Designing a minibinder against casein kinase II subunit beta

How can a small protein cover a surface that is both greasy and highly charged? This site on casein kinase II subunit beta from Schizosaccharomyces pombe mixes tryptophans and leucines with many carboxylates and a few basic groups. A binder has to shield the nonpolar side chains from water while leaving each charge either solvated or paired.

The target sequence is: MQLYSSESESDDSQYWVDWFLGLKGNEFFCEVDEDFIQDRFNLTGLSHEVPHYSQSLDLILDVLDPDLPEEVQDEVEASARHLYGLIHARYILTAQGLYKMLEKYKKCDFGHCPRVLCNGQPMLPVGLSDIAHTKSVKLYCPRCEDVYTPKSQRHASIDGAYFGTSFPHMLFQVYPELAVPKSQERYIPRIFGFKVHSYSATFKKQDVYKEKQKKRLQGAEAESKNKLAIT

The starting design, a helical minibinder of 67 residues, is: SGLSREELLALLLRRIIRFMQENGFTFRELQKVMKIIEEGNPNDPELYEAVLEELKRIAEARRRAAQ

All the structures and binding outcomes described here come from computation, and none has been measured. Each candidate is made from the best design so far, called the template, and is compared with it. The first template is the starting design, which the calculation cannot place on the target with confidence.

1. The replacement Thr26Val, in the loop after the binder's first helix, is disfavored by the calculation. Valine keeps the branched shape of threonine but trades its hydroxyl for a methyl group. Neither version has a reliable placement on the target, so contacts cannot explain the difference. Thr26 stays.

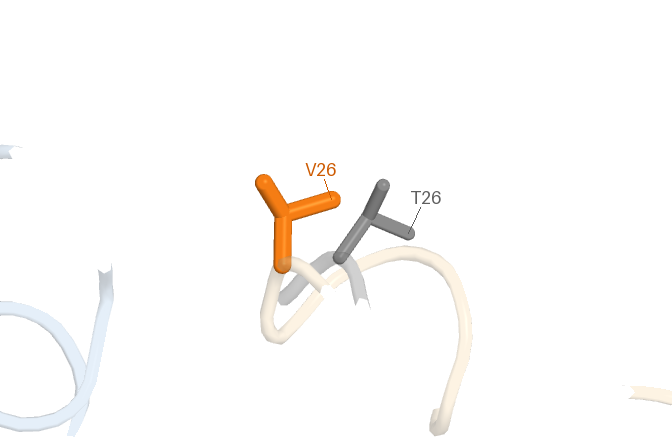
Thr26Val, with the old binder overlaid on the new pose and no target residue near enough to draw; close-ups show the old side chain in gray, the new one in orange and target residues in blue. In every panel, a dashed line is a polar contact in that particular model; the discussion ignores those that don't recur across predictions.

2. This candidate combines Gly24Asp in the same loop with Phe27Tyr in helix 2, and the calculation favors it. A defined binding pose now appears. Binder Asp24 forms a salt bridge with target Arg154, while the ring of binder Tyr27 lies against target Trp16, Trp19, Leu59 and Glu77. The tyrosine also hydrogen bonds to target Asp62 and the backbone of target Gln14, and its own backbone bonds to target Glu77. A ring tipped with a hydroxyl plausibly suits a nonpolar patch with a polar rim, but the gain cannot be assigned to either replacement alone. Both enter the template.

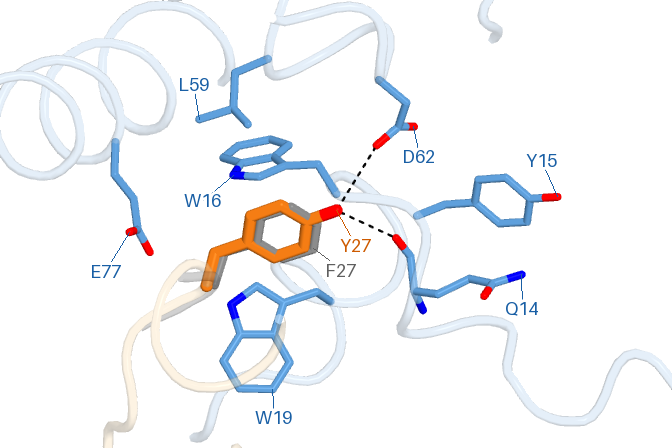
Phe27Tyr among target Gln14, Tyr15, Trp16, Trp19, Leu59, Asp62 and Glu77.

3. Glu22Asp in helix 1 and Met34Gln in helix 2 are together strongly disfavored. In the template, binder Glu22 only grazes target Lys24 and Arg154, and binder Met34 only grazes target Gln14. Such light contacts do little to explain why the candidate loses its reliable pose. Aspartate is a poorer helix former than glutamate and glutamine is more polar than methionine, so either change might unsettle the binder's fold. Neither is kept.

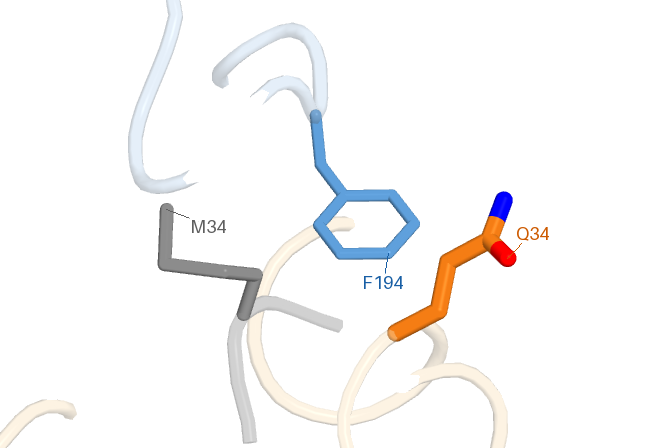
Met34Gln, with the old binder overlaid on the new pose and target Phe194 drawn.

4. Ser4Val, in the loop at the binder's N terminus, is neither favored nor disfavored. Neither side chain keeps a consistent contact with the target. The pose shifts so that binder Glu6, Leu13 and Ile17 meet target Met1, Leu3 and Tyr4, respectively, while Ile17 leaves target Trp19. This exchange brings no net predicted benefit, and the template retains Ser4.

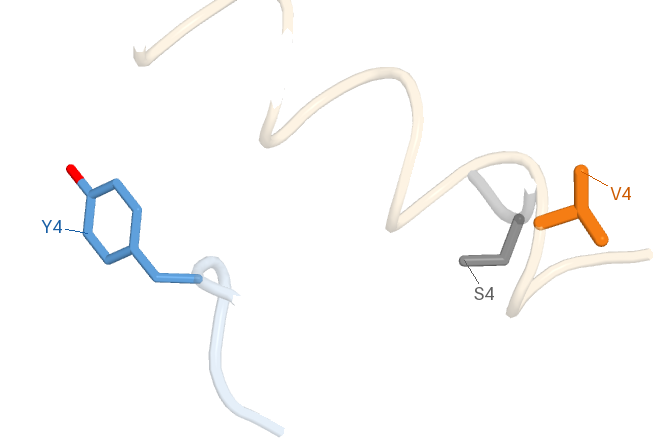
Ser4Val, shown with target Tyr4.

5. The charge reversal Glu38Lys in helix 2 is strongly favored by the calculation. The glutamate only brushes target Gln14, whereas the lysine rests against target Asp12. The pose also shifts, and binder Leu30 gains contact with target Gln14. No salt bridge is seen for Lys38, but a reasonable inference is that exchanging a negative charge for a positive one eases the approach to an acidic stretch of the target. This candidate becomes the template.

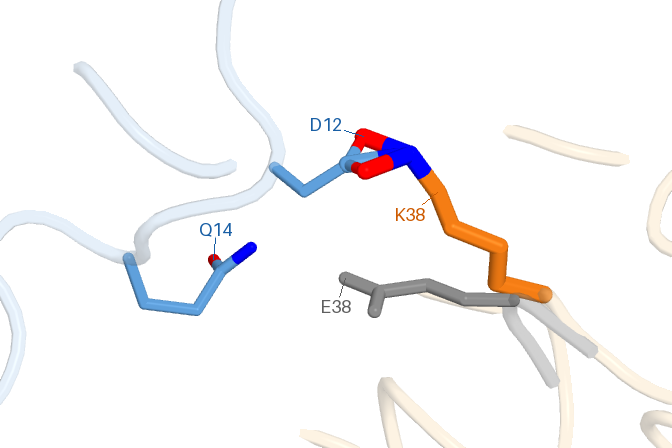
Glu38Lys, shown with target Asp12 and Gln14.

6. At the next position in helix 2, Glu39Asp shortens an acidic side chain by one methylene group, and the calculation favors the change. Neither residue engages the target steadily. The new contact is elsewhere, a hydrogen bond from binder Gln21 to the backbone of target Asp18. The effect is presumably indirect, by a route the contacts do not reveal. Asp39 is carried forward.

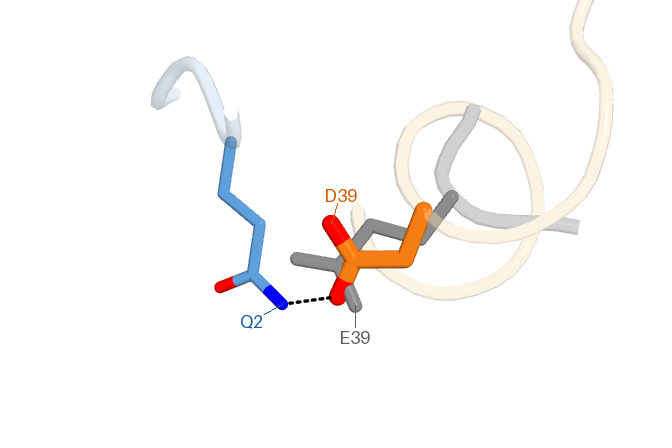
Glu39Asp, shown with target Gln2.

7. Leu47Tyr, in helix 3, is strongly disfavored. Binder Leu47 has no lasting contact with the target, yet with tyrosine here the binder can no longer be placed reliably. The larger, more polar side chain may disturb the packing of the binder's own helices. The template keeps its leucine.

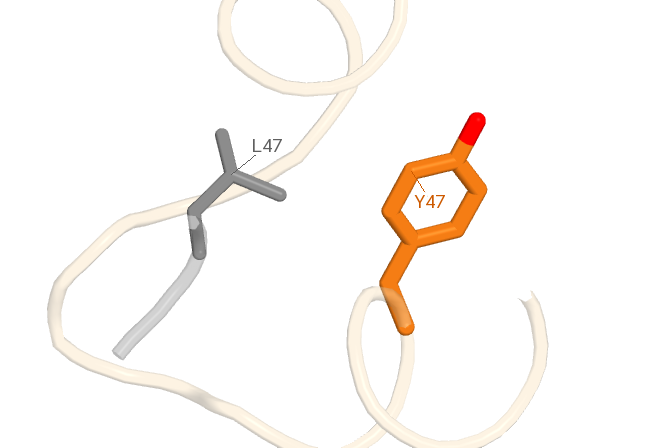
Leu47Tyr, with the old binder overlaid on the new pose and no target residue close enough to show.

8. With Arg28Lys in helix 2, the candidate is disfavored by the calculation. Binder Arg28 lies against target Glu70 and Gln73 and forms salt bridges to both Glu70 and Asp74. Lysine retains the Glu70 interactions and makes a backbone hydrogen bond to target Glu77, but gives up Gln73 and Asp74. Binder Glu22, Gln31 and Met34 gain contacts, while the losses include the bond from binder Gln21 to target Asp18 and the salt bridge from binder Lys32 to target Glu70. Arginine's broad guanidinium group probably spans two carboxylates better than a single ammonium group can. Arg28 remains.

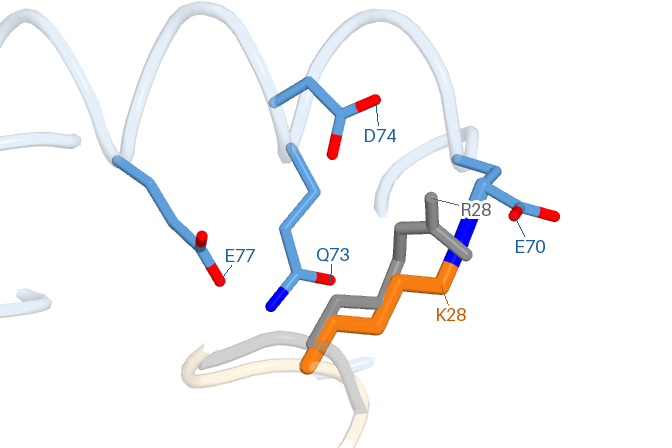
Arg28Lys with target Glu70, Gln73, Asp74 and Glu77.

9. Ile17Thr in helix 1 is paired with Phe25Met in the following loop, and the calculation strongly disfavors the pair. In the template, binder Ile17 sits against target Gln14 and Trp19, and binder Phe25 makes marginal contact with the same tryptophan. The candidate has no dependable pose. Threonine brings a hydroxyl to a largely nonpolar contact and methionine removes an aromatic ring, so either could be responsible. Both are discarded.

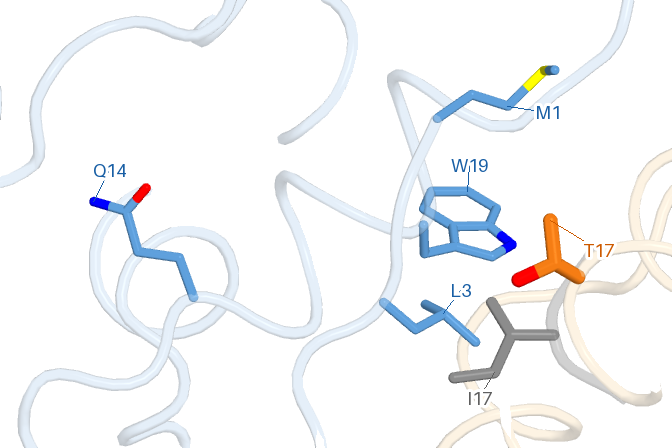
Ile17Thr with target Met1, Leu3, Gln14 and Trp19.

10. The single loop replacement Phe25Leu is strongly disfavored. The binder's placement becomes uncertain, although Phe25 only skims target Trp19. Since leucine is also hydrophobic, the ring's size or shape may be what matters, perhaps in bracing the turn between the binder's helices. A change here can thus be damaging by itself, which cautions against blaming the previous result on Ile17Thr. Phe25 is retained.

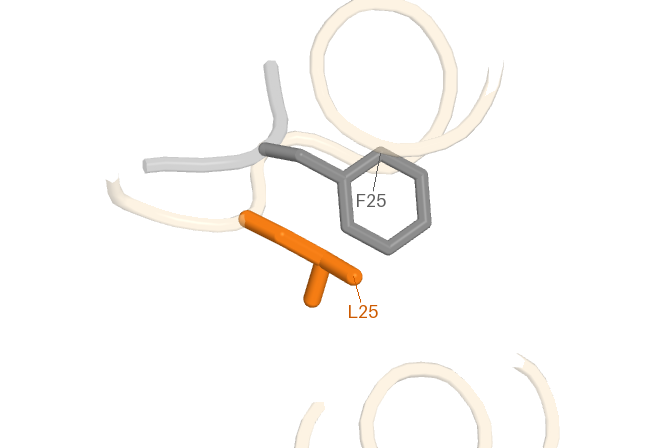
Phe25Leu, with no target residue near enough to draw.

11. Asp24Val in the loop and Lys32Tyr in helix 2 give a candidate that the calculation disfavors. Binder Asp24 pairs with target Arg154, whereas valine has only glancing contact with target Leu23, Lys24 and Arg154. At binder position 32, a salt bridge to target Glu70 becomes a hydrogen bond. The pose shifts, adding contacts with target Met1 and Leu3 and taking binder Ile17 and Leu30 off target Gln14. Lost charge pairing is a likely cause, though the share of each replacement is unknown. The template is unchanged.

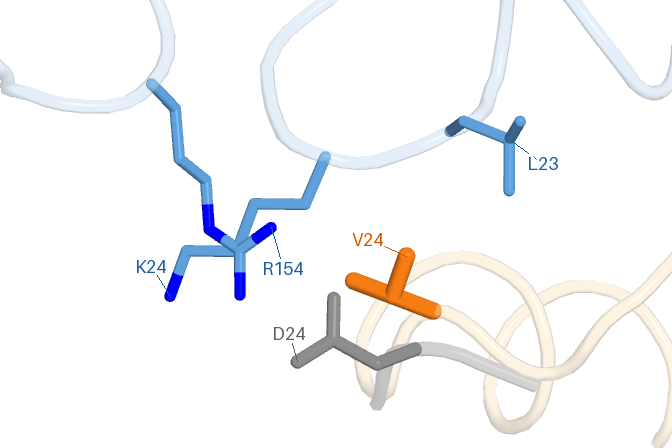
Asp24Val with target Leu23, Lys24 and Arg154.

12. Glu22Tyr, in helix 1, is strongly disfavored by the calculation. The tyrosine lies against target Lys24, which the glutamate scarcely reaches, and binder Glu6 and Glu7 pick up contacts near the target's N terminus. However, binder Gln21 loses its hydrogen bond to the backbone of target Asp18. Added contacts evidently need not improve a design. Glutamate's combination of length and charge may suit this position, although the earlier aspartate variant came with another replacement. Glu22 stays.

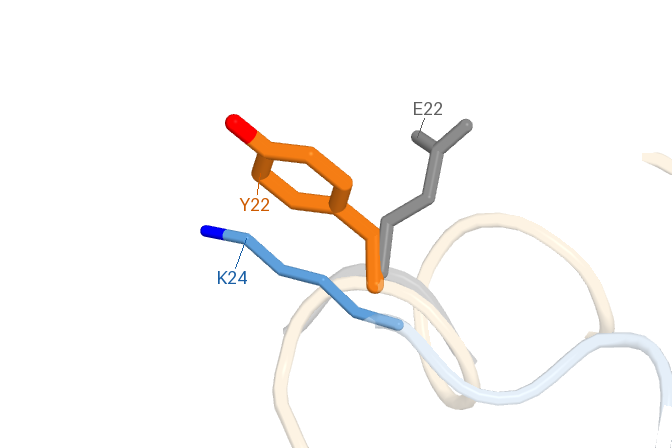
Glu22Tyr beside target Lys24.

13. For Tyr27Leu in helix 2, the calculation shows no clear preference. Leucine touches the same target residues as tyrosine: Trp16, Trp19, Leu59 and Glu77. The hydrogen bonds first seen for Tyr27 are no longer evident in this template, so nonpolar bulk may be the main requirement here. As the pose shifts, binder Glu6 gains contacts with target Ser6 and Glu7, while binder Ile17, Met20 and Gln21 lose theirs with target Gln14, Trp19 and Asp18, respectively. The template keeps Tyr27.

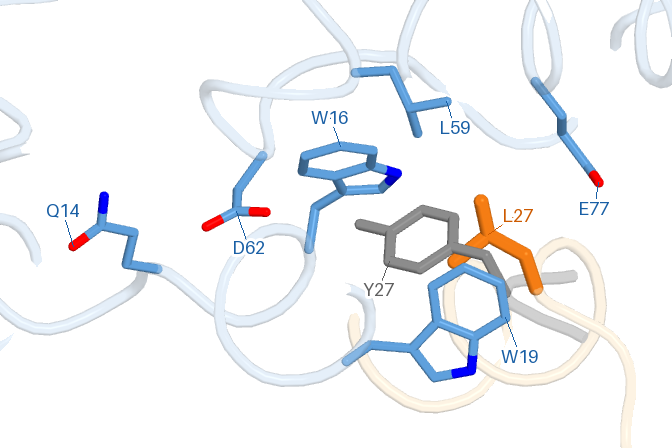
Tyr27Leu among target Gln14, Trp16, Trp19, Leu59, Asp62 and Glu77.

14. The helix 1 replacement Gln21Ile is strongly disfavored. Binder Gln21 hydrogen bonds to the backbone of target Asp18 and Trp19 and fits against target Trp19, Gly22 and Leu23. With isoleucine, no trustworthy pose remains. Its branched hydrocarbon side chain cannot make those hydrogen bonds, which suggests that the amide helps fix the binder's position. Gln21 is kept.

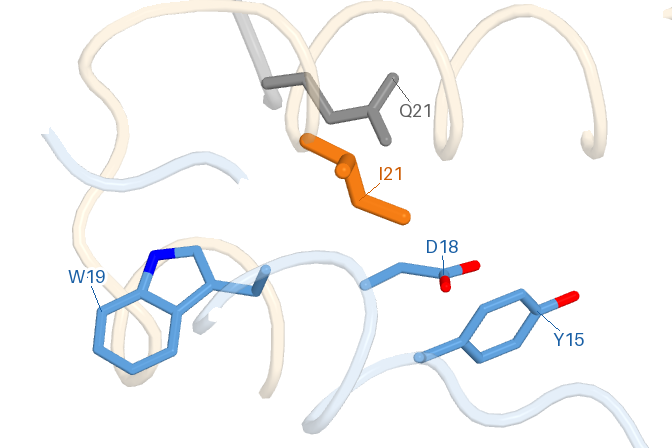
Gln21Ile, with the old binder overlaid on the new pose and target Tyr15, Asp18 and Trp19 drawn.

The best design overall is candidate 6, which carries Gly24Asp, Phe27Tyr, Glu38Lys and Glu39Asp. The calculation strongly favors it over the starting design and predicts its interface with moderate confidence.

Its sequence is: SGLSREELLALLLRRIIRFMQENDFTYRELQKVMKIIKDGNPNDPELYEAVLEELKRIAEARRRAAQ

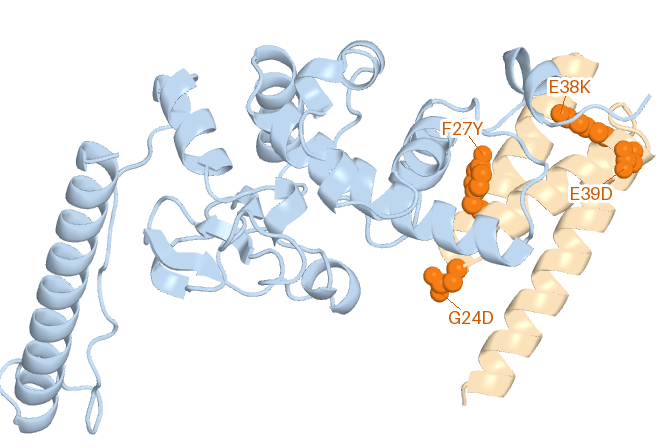
The whole final complex, with the target in pale blue, the binder in pale orange and the side chains that differ from the start as orange spheres.

The predictions favor a binder that covers target Trp19 with largely nonpolar side chains, here Ile17, Met20, Tyr27 and Leu30. Binder position 27 also reaches target Trp16 and Leu59, and tyrosine and leucine serve about equally there. Beside this patch, the favored design hydrogen bonds to the target's backbone through Gln21 and Arg18, although Arg18 is never varied.

Around that center, the predictions favor complementary charges: binder Asp24 opposite target Arg154, binder Arg28 spanning target Glu70 and Asp74, and binder Lys32 beside target Glu70. They also prefer lysine at binder position 38 and aspartate at 39 to the original glutamates, though neither is among the final design's main contacts.

They disfavor trading the binder's Gln21 amide for isoleucine, exchanging Arg28 for lysine, or removing the charges at 24 and 32 together. They also advise caution at binder Glu22, Phe25 and Leu47, where single replacements greatly worsen predicted binding even though the original side chains have little or no contact with the target.